Target, the Ig-like C1-type domain of human hereditary hemochromatosis protein: PPLVKVTHHVTSSVTTLRCRALNYYPQNITMKWLKDKQPMDAKEFEPKDVLPNGDGTYQGWITLAVPPGEEQRYTCQVEHPGLDQPLIVIWE

Starting binder, an antibody Fv: VH: QITLKESGPTLVKPTQTLTLTCTFSGFPLTRPFVEISWIRQPPGKALEWLASIYGSYPNVYNPSLKSRLTVTKDTSKNQVVLTMTNMDPVDTATYYCARGGEYSLEYWGQGTLVTVSS VL: DIQMTQSPSSLSTSVGDRVTITCRASQDIDNYLAWYQQKPGKAPKLLIYDADRLESGVASRFSGSGSGTDFTFTISSLQPEDVATYFCQQEYIITWTFGQGTKLEIK

Here is the predicted structure of the unmutated complex.
Amino acid sequence: PPLVKVTHHVTSSVTTLRCRALNYYPQNITMKWLKDKQPMDAKEFEPKDVLPNGDGTYQGWITLAVPPGEEQRYTCQVEHPGLDQPLIVIWE
Amino acid sequence: QITLKESGPTLVKPTQTLTLTCTFSGFPLTRPFVEISWIRQPPGKALEWLASIYGSYPNVYNPSLKSRLTVTKDTSKNQVVLTMTNMDPVDTATYYCARGGEYSLEYWGQGTLVTVSS
Amino acid sequence: DIQMTQSPSSLSTSVGDRVTITCRASQDIDNYLAWYQQKPGKAPKLLIYDADRLESGVASRFSGSGSGTDFTFTISSLQPEDVATYFCQQEYIITWTFGQGTKLEIK
Repeated sequence: PPLVKVTHHVTSSVTTLRCRALNYYPQNITMKWLKDKQPMDAKEFEPKDVLPNGDGTYQGWITLAVPPGEEQRYTCQVEHPGLDQPLIVIWE
Repeated sequence: QITLKESGPTLVKPTQTLTLTCTFSGFPLTRPFVEISWIRQPPGKALEWLASIYGSYPNVYNPSLKSRLTVTKDTSKNQVVLTMTNMDPVDTATYYCARGGEYSLEYWGQGTLVTVSS
Repeated sequence: DIQMTQSPSSLSTSVGDRVTITCRASQDIDNYLAWYQQKPGKAPKLLIYDADRLESGVASRFSGSGSGTDFTFTISSLQPEDVATYFCQQEYIITWTFGQGTKLEIK
């Protein structure tokens, strides 16, 4: 199953959120951002990237720019064959 | 304030099992996304990651040492325990526990030197 | 198994000088690289994450750059309290590895 981490970088005008799914197999994975628990349209954030780790596992991520101070409104949802149900992740 | 402290024996004989405890404060282990890692450093050598606990995710172990390592947590005591079997003199090192913050390993314990000798 | 190679292994220079340390990864690790400072008898201290981001509370004379396989750590003007060993670490895969370290001394 994927290990999921969310991080952020803050500037004076923009906060960038990144949701990483780590060490998963197989490579099929669905990742999306939720705003106020509602799924965001895929065109509202950067397309998912997936890369092989070199050991038969994969990692992937999605990125979203949000207004500073609104970070807690957003969560990352990950679906993967190794998960019994979708994983919902926030940063701290 | 977040703090971590390693405790356990400082001298272990070859073939024995090492048990180290990481006690932390300022942050409960029951929080989602908490990452606690064990890292060791032989005298004068590079750091070597051993294992990590991350929420409800299965524990992750250094593949070269996986058969010898077990990490467990006790949420009621805010403790993470490392067990390493079949100790050898080459395992002599300072053992650290560390907590991942939002990025990388932001919080480290002071470390405890474990010497493995007859 | 991503190997991290640091250069140089040791460095001796003067207060006020610019210090440059490099770290090379055996495969592309994007920007998932951290730099740590370790003083004698102390645990490592995080300085730089994501290759070029300064950790909160860390002096602005420290910086990082690079992506892919080649990374650079810089101290713009060396201070006496910067005597330490510096390590890089890849965070691209969950099986973390560290560079062997660079020992920095003052002449």

The site lies mostly on strands of the target and includes L3 to H9, R18, R20, L22, N23, L51, Q59, W61 and V89, along with loop residues such as P1, P2, N53 and E92. Binder residues carry the prefix H: (heavy chain) or L: (light chain), and unprefixed residues belong to the target. Numbering is sequential along each chain and follows no antibody scheme. All structures and binding effects described here are computed, not measured. Each step applies script-chosen mutations to the current lead, the best design so far, and is judged against it.

Step 1 introduces H:Y54I into the starting design, in which this CDR-H2 tyrosine rests against L3. With H:Y54I, the predicted hold of the binder on the target loosens, and the mutation is dropped. The variant cannot be placed reliably on the target, so its contacts offer no explanation.

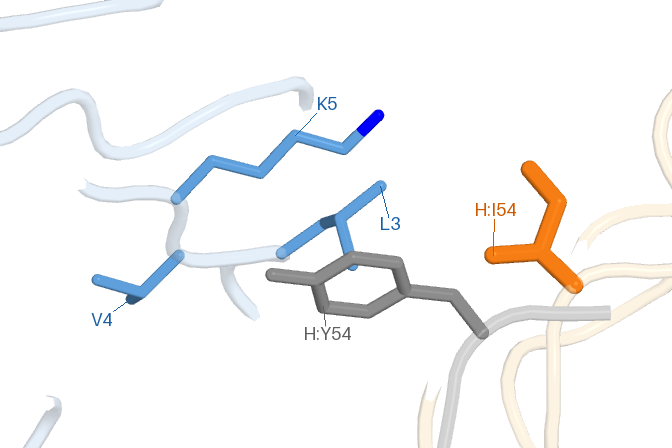
H:Y54I near L3, V4 and K5, with the old side chain in gray, the new one in orange and target residues in blue. Each close-up shows one of several predicted models, with close polar atoms joined by dashes; some don't hold up in repeat predictions, and the text doesn't count them.

Step 2 makes L:Y92F in CDR-L3, where the tyrosine lies against Q59 and hydrogen-bonds through its backbone to R20 and Q59. Taken on its own, L:Y92F appears to favor binding in the model, and the variant becomes the current lead. Phenylalanine keeps those interactions and also reaches L51. A ring without a hydroxyl probably suits this nonpolar neighbor better.

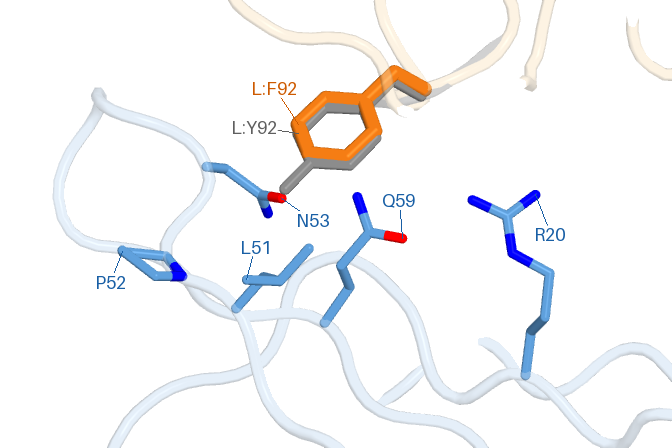
L:Y92F with target residues R20, L51, P52, N53 and Q59.

Step 3 combines H:Y54M/L:Y32E. In the current lead, H:Y54 touches L3 and K5, while L:Y32 in CDR-L1 hydrogen-bonds to R18 and R20 and leans on R20. Carrying both mutations, the binder is predicted to bind like the current lead, which stays. Methionine retains only L3, glutamate forms salt bridges with both arginines, and L:D50 gains contact with H9. Gains and losses may cancel, but the mutations cannot be judged separately.

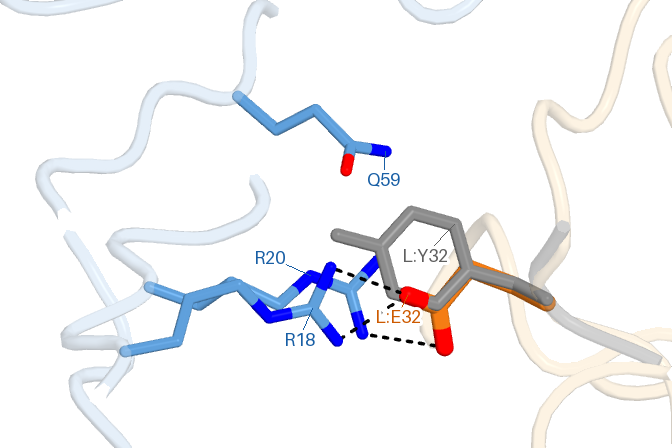
L:Y32E beside target residues R18, R20 and Q59.

Step 4 tests H:E102Y in CDR-H3, where the glutamate sits against H8 and hydrogen-bonds to its backbone and side chain. If the binder takes on H:E102Y, its engagement with the target is expected to be severely impaired, so the current lead stands. No dependable bound structure emerges. A bulky ring may be unable to reproduce the close polar fit at H8.

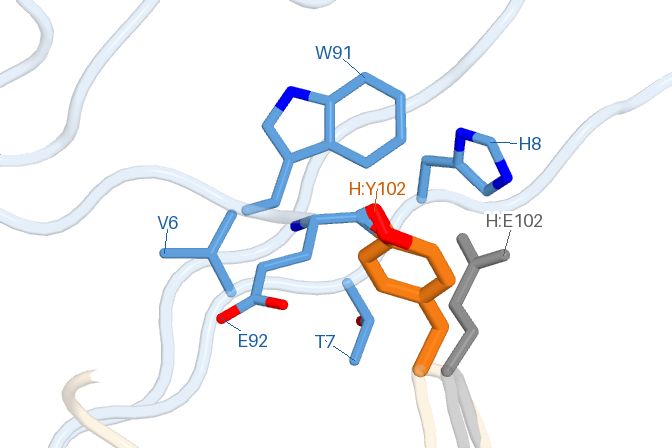
H:E102Y with target residues V6, T7, H8, W91 and E92.

Step 5 makes H:Y57W in CDR-H2. The tyrosine covers P1, P2 and L3 and hydrogen-bonds to N23 and the P1 backbone. According to the structural model, H:Y57W greatly decreases binding to the target, and it is discarded. The new contacts are uncertain, but tryptophan is larger and lacks the hydroxyl, and either difference could matter.

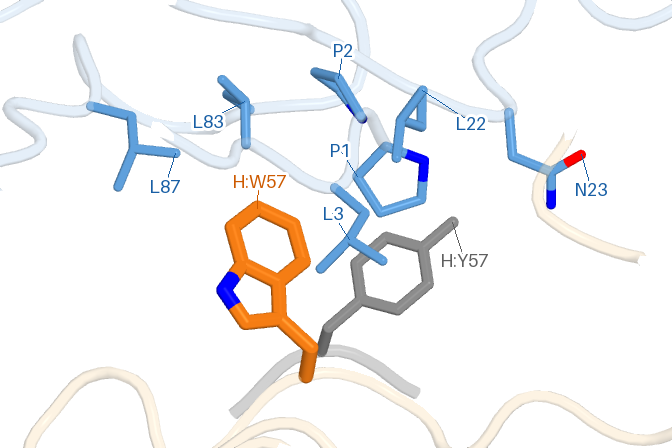
H:Y57W among target residues including P1, P2, L3 and N23.

Step 6 applies H:E102Q/L:F92Y, replacing the glutamate that bonds to H8 and restoring tyrosine where phenylalanine meets L51 and Q59. With this pair, the computed hold on the target loosens sharply, and the current lead is retained. The model yields no trustworthy arrangement of the complex. Reversing step 2 plausibly contributes, although the share of each mutation is unknown.

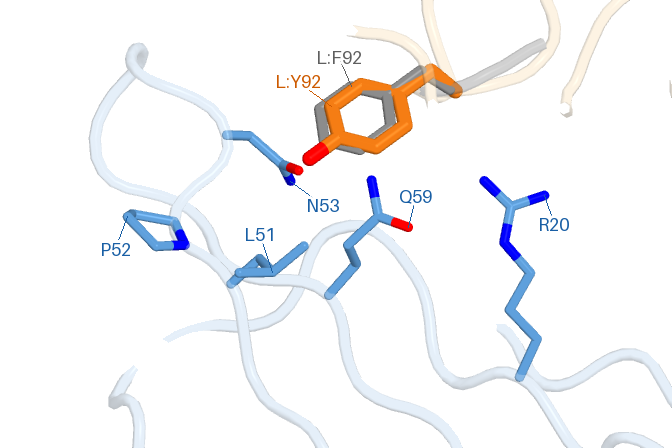
L:F92Y with target residues R20, L51, P52, N53 and Q59.

Step 7 introduces H:E35Y in CDR-H1, where the glutamate forms a salt bridge with K5. By itself, H:E35Y appears binding-neutral in the prediction and is not carried forward. Tyrosine lies against K5, H:F33 gains V4 and K5, and H:Y57 trades P1 for L87. Packing along the lysine side chain may compensate for the lost charge pair.

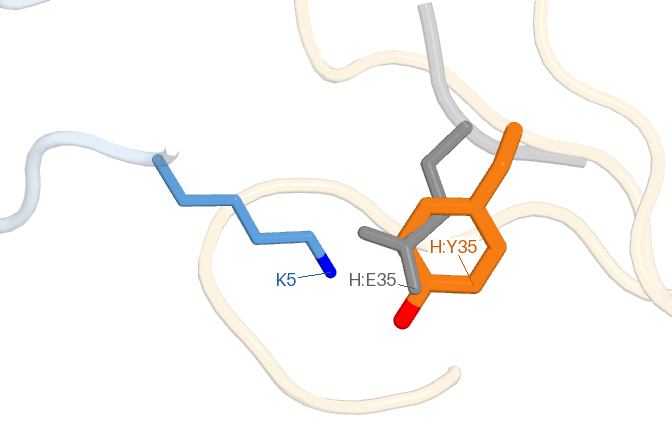
H:E35Y next to target residue K5.

Step 8 tests H:F33I, at a CDR-H1 position that contacts V89. Carrying H:F33I, the binder is expected to bind about as well as the current lead, which remains in place. Isoleucine only grazes V89 to E92, while H:R31 picks up E92 and L:Y32 loses its hydrogen bond to R20. The aromatic ring seems dispensable here.

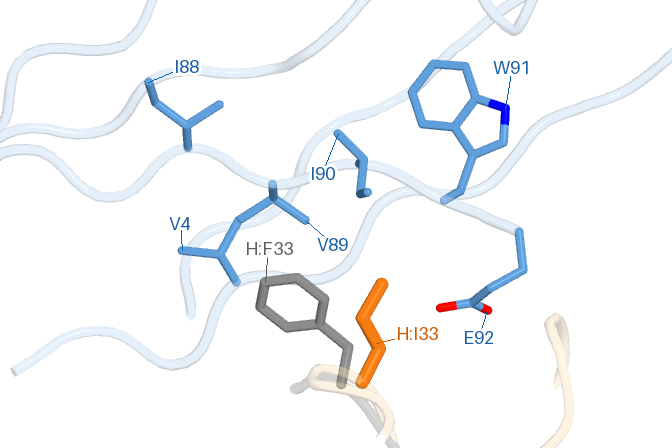
H:F33I with target residues V4 and I88 to E92.

Step 9 repeats H:Y54I, now in the L:Y92F background, where the tyrosine touches both L3 and K5. If the binder takes on H:Y54I here, its modelled engagement will likely be preserved, and the current lead is unchanged. Isoleucine keeps L3 but not K5. The contacts do not explain the difference from step 1, and tolerance may depend on the background.

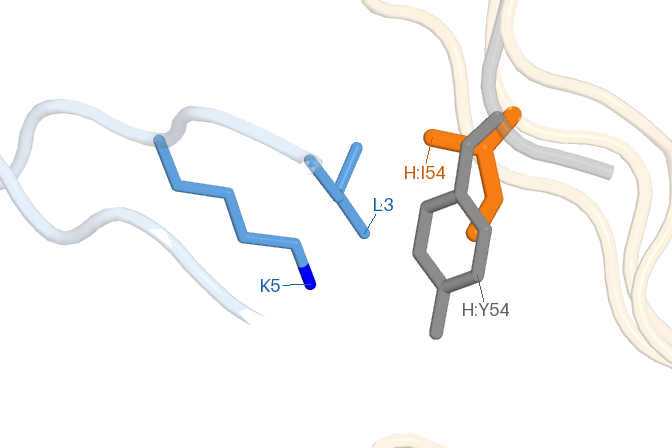
H:Y54I beside target residues L3 and K5.

Step 10 combines H:E102Q/L:Y32F, altering the glutamate at H8 and the tyrosine that hydrogen-bonds to R18 and R20. According to the structural model, the pair increases binding to the target, and both mutations enter the current lead. Glutamine keeps the hydrogen bonds to H8, suggesting that they need no charge. L:F32 gives up the tyrosine's hydrogen bonds and packs against R20 and W61, while L:D50 forms a salt bridge with R18 and L:Y49 bonds to H9. Neither mutation can be credited alone, but the loss in step 6 is evidently not an inevitable result of glutamine.

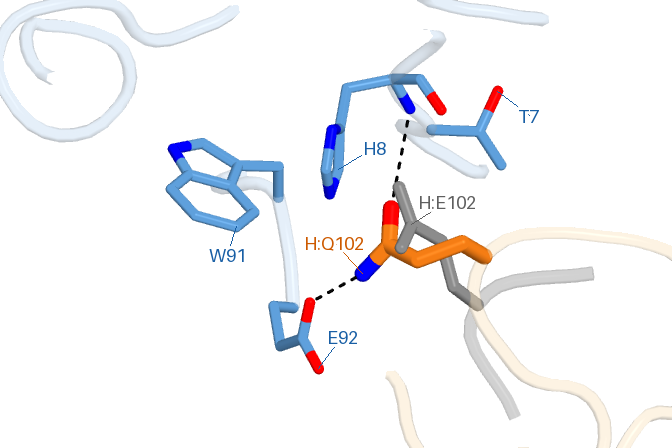
H:E102Q with target residues T7, H8, W91 and E92.

Step 11 makes L:D30H in CDR-L1, where the aspartate touches L51. With L:D30H, the predicted hold on the target tightens slightly, and the mutation is kept. Histidine contacts W61 as well as L51, and H:Y103 gains T7 and H9. An imidazole ring probably matches this nonpolar patch better than a carboxylate does.

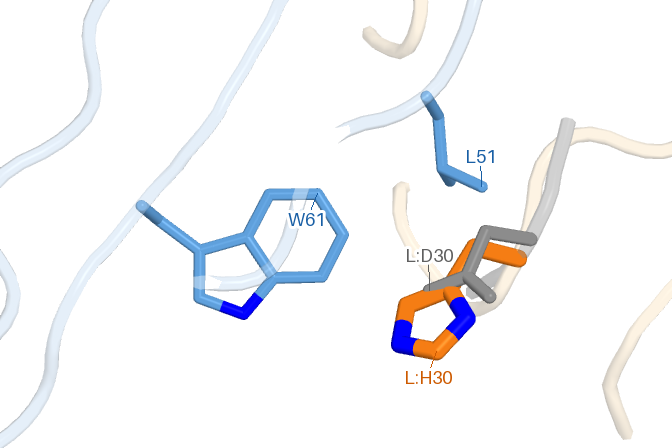
L:D30H next to target residues L51 and W61.

Step 12 introduces L:F92Q, replacing the ring that lies against L51 and Q59. Taken on its own, L:F92Q appears to disfavor binding strongly in the model and is rejected. No binding mode is resolved with confidence. Glutamine could in principle keep the backbone bonds to R20 and Q59, so the loss of ring packing is the likelier cause.

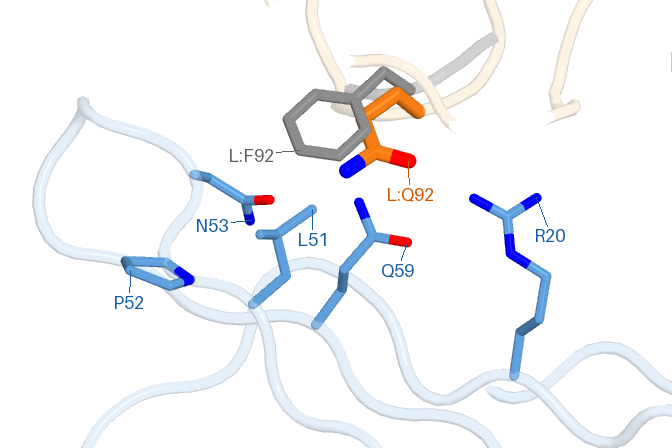
L:F92Q with target residues R20, L51, P52, N53 and Q59.

Step 13 tests L:I94L in CDR-L3, where isoleucine meets L22 and N23. Carrying L:I94L, the binder is predicted to match the current lead, which it does not replace. Leucine keeps N23 and exchanges L22 for L3, suggesting that either aliphatic shape finds a nonpolar partner here.

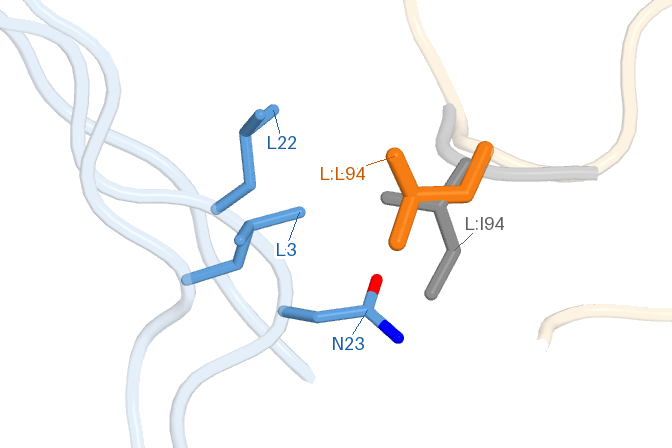
L:I94L among target residues L3, L22 and N23.

Step 14 makes H:E35N at the glutamate paired with K5. If the binder takes on H:E35N, its engagement is expected to be impaired, and glutamate stays. Asparagine makes no persistent contact with the target, although the backbones of H:G101 and H:Q102 now bond to K5. Since uncharged tyrosine is tolerated in step 7, insufficient reach is a more plausible cause than lost charge alone.

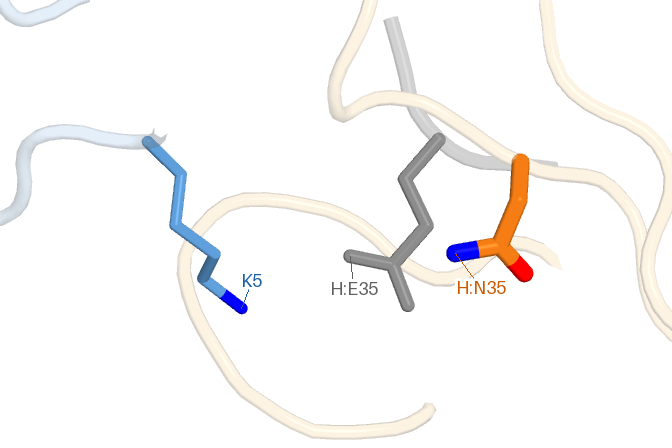
H:E35N shown with target residue K5.

Step 15 applies H:Y103W/L:E91D. The CDR-H3 tyrosine spans T7, H8, H9 and R18, and the CDR-L3 glutamate bonds to R20 through its backbone. According to the structural model, the pair leaves binding essentially unaffected, and neither mutation is adopted. Both residues keep those contacts, with tryptophan adding a hydrogen bond to the H8 backbone and aspartate a salt bridge to R20. H:Q102 loses a bond to the E92 backbone, which may offset part of the gain.

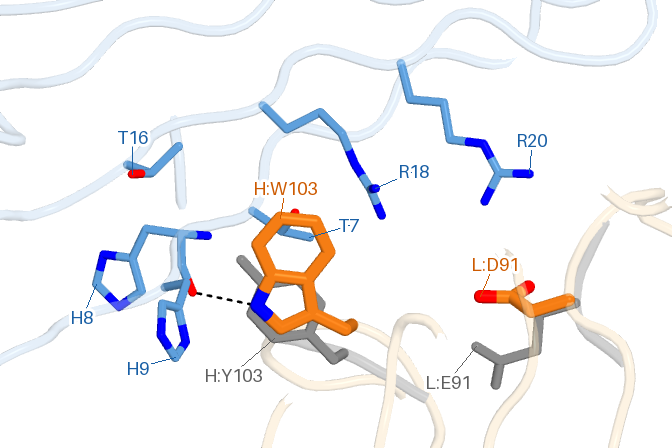
H:Y103W/L:E91D with target residues T7, H8, H9, T16, R18 and R20.

Step 16 introduces L:F32D, where phenylalanine rests against R20 and W61. With L:F32D, the computed hold on the target loosens, and phenylalanine is retained. Aspartate forms a salt bridge with R20 but leaves W61, and H:Y103 loses T7 and H8. The charge pair apparently cannot repay the lost packing. In the neutral pair of step 3, by comparison, glutamate still packs against R20 and replaces a tyrosine that has no W61 contact to lose.

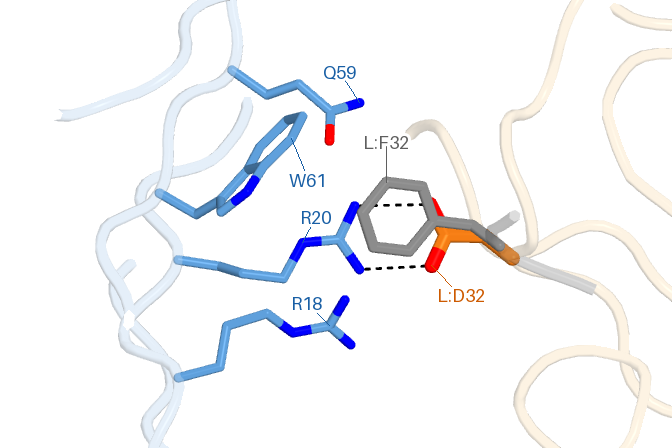
L:F32D with target residues R18, R20, Q59 and W61.

Step 17 tests H:Y103F, removing the hydroxyl from the ring that contacts T7, H8, H9 and R18. On its own, H:Y103F appears binding-neutral in the model, and the current lead stands. Phenylalanine keeps H8 and H9, while H:P32 and H:F33 gain contact with E92. The hydroxyl seems to contribute little.

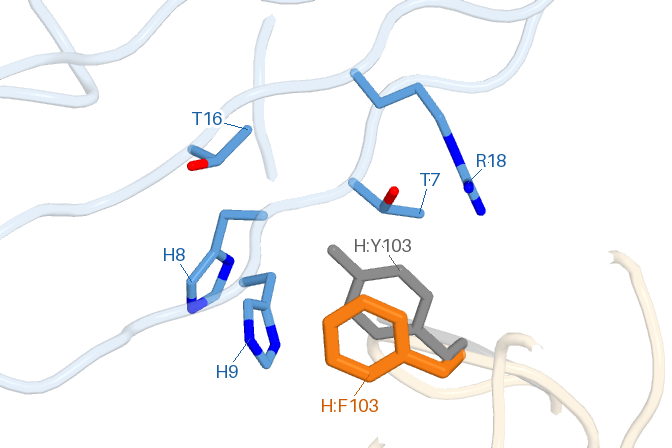
H:Y103F with target residues T7, H8, H9, T16 and R18.

The best design overall is that of step 11, carrying H:E102Q/L:D30H/L:Y32F/L:Y92F. It is predicted to bind far better than the starting design, and its interface is modelled with moderate confidence.

Final binder: VH: QITLKESGPTLVKPTQTLTLTCTFSGFPLTRPFVEISWIRQPPGKALEWLASIYGSYPNVYNPSLKSRLTVTKDTSKNQVVLTMTNMDPVDTATYYCARGGQYSLEYWGQGTLVTVSS VL: DIQMTQSPSSLSTSVGDRVTITCRASQDIHNFLAWYQQKPGKAPKLLIYDADRLESGVASRFSGSGSGTDFTFTISSLQPEDVATYFCQQEFIITWTFGQGTKLEIK

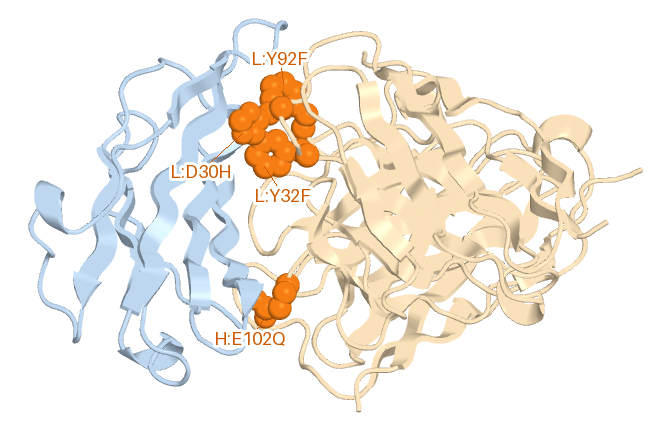
The final complex, with the target in pale blue, the binder in pale orange and side chains that differ from the start as orange spheres.

The predictions favor light-chain rings over the surface formed by R20, L51, Q59 and W61. Phenylalanine is preferred at L:92, histidine gives a slight benefit at L:30, and phenylalanine at L:32 is favored together with glutamine at H:102. On the heavy chain, they favor a slender hydrogen-bonding side chain at H:102 facing H8, tyrosine at H:57 near P2, L3 and N23, and a residue at H:35 long enough to reach K5. There is more latitude among the hydrophobic residues tried at H:33 and L:94 and the aromatics at H:103, whereas tolerance at H:54 varies with background.

The predictions argue against tyrosine at H:102, tryptophan at H:57, asparagine at H:35, glutamine at L:92 and aspartate at L:32. Although the site presents R18 and R20, salt bridges introduced at L:32 or L:91 bring no predicted gain in the variants tried, and ring packing beside these arginines is best preserved.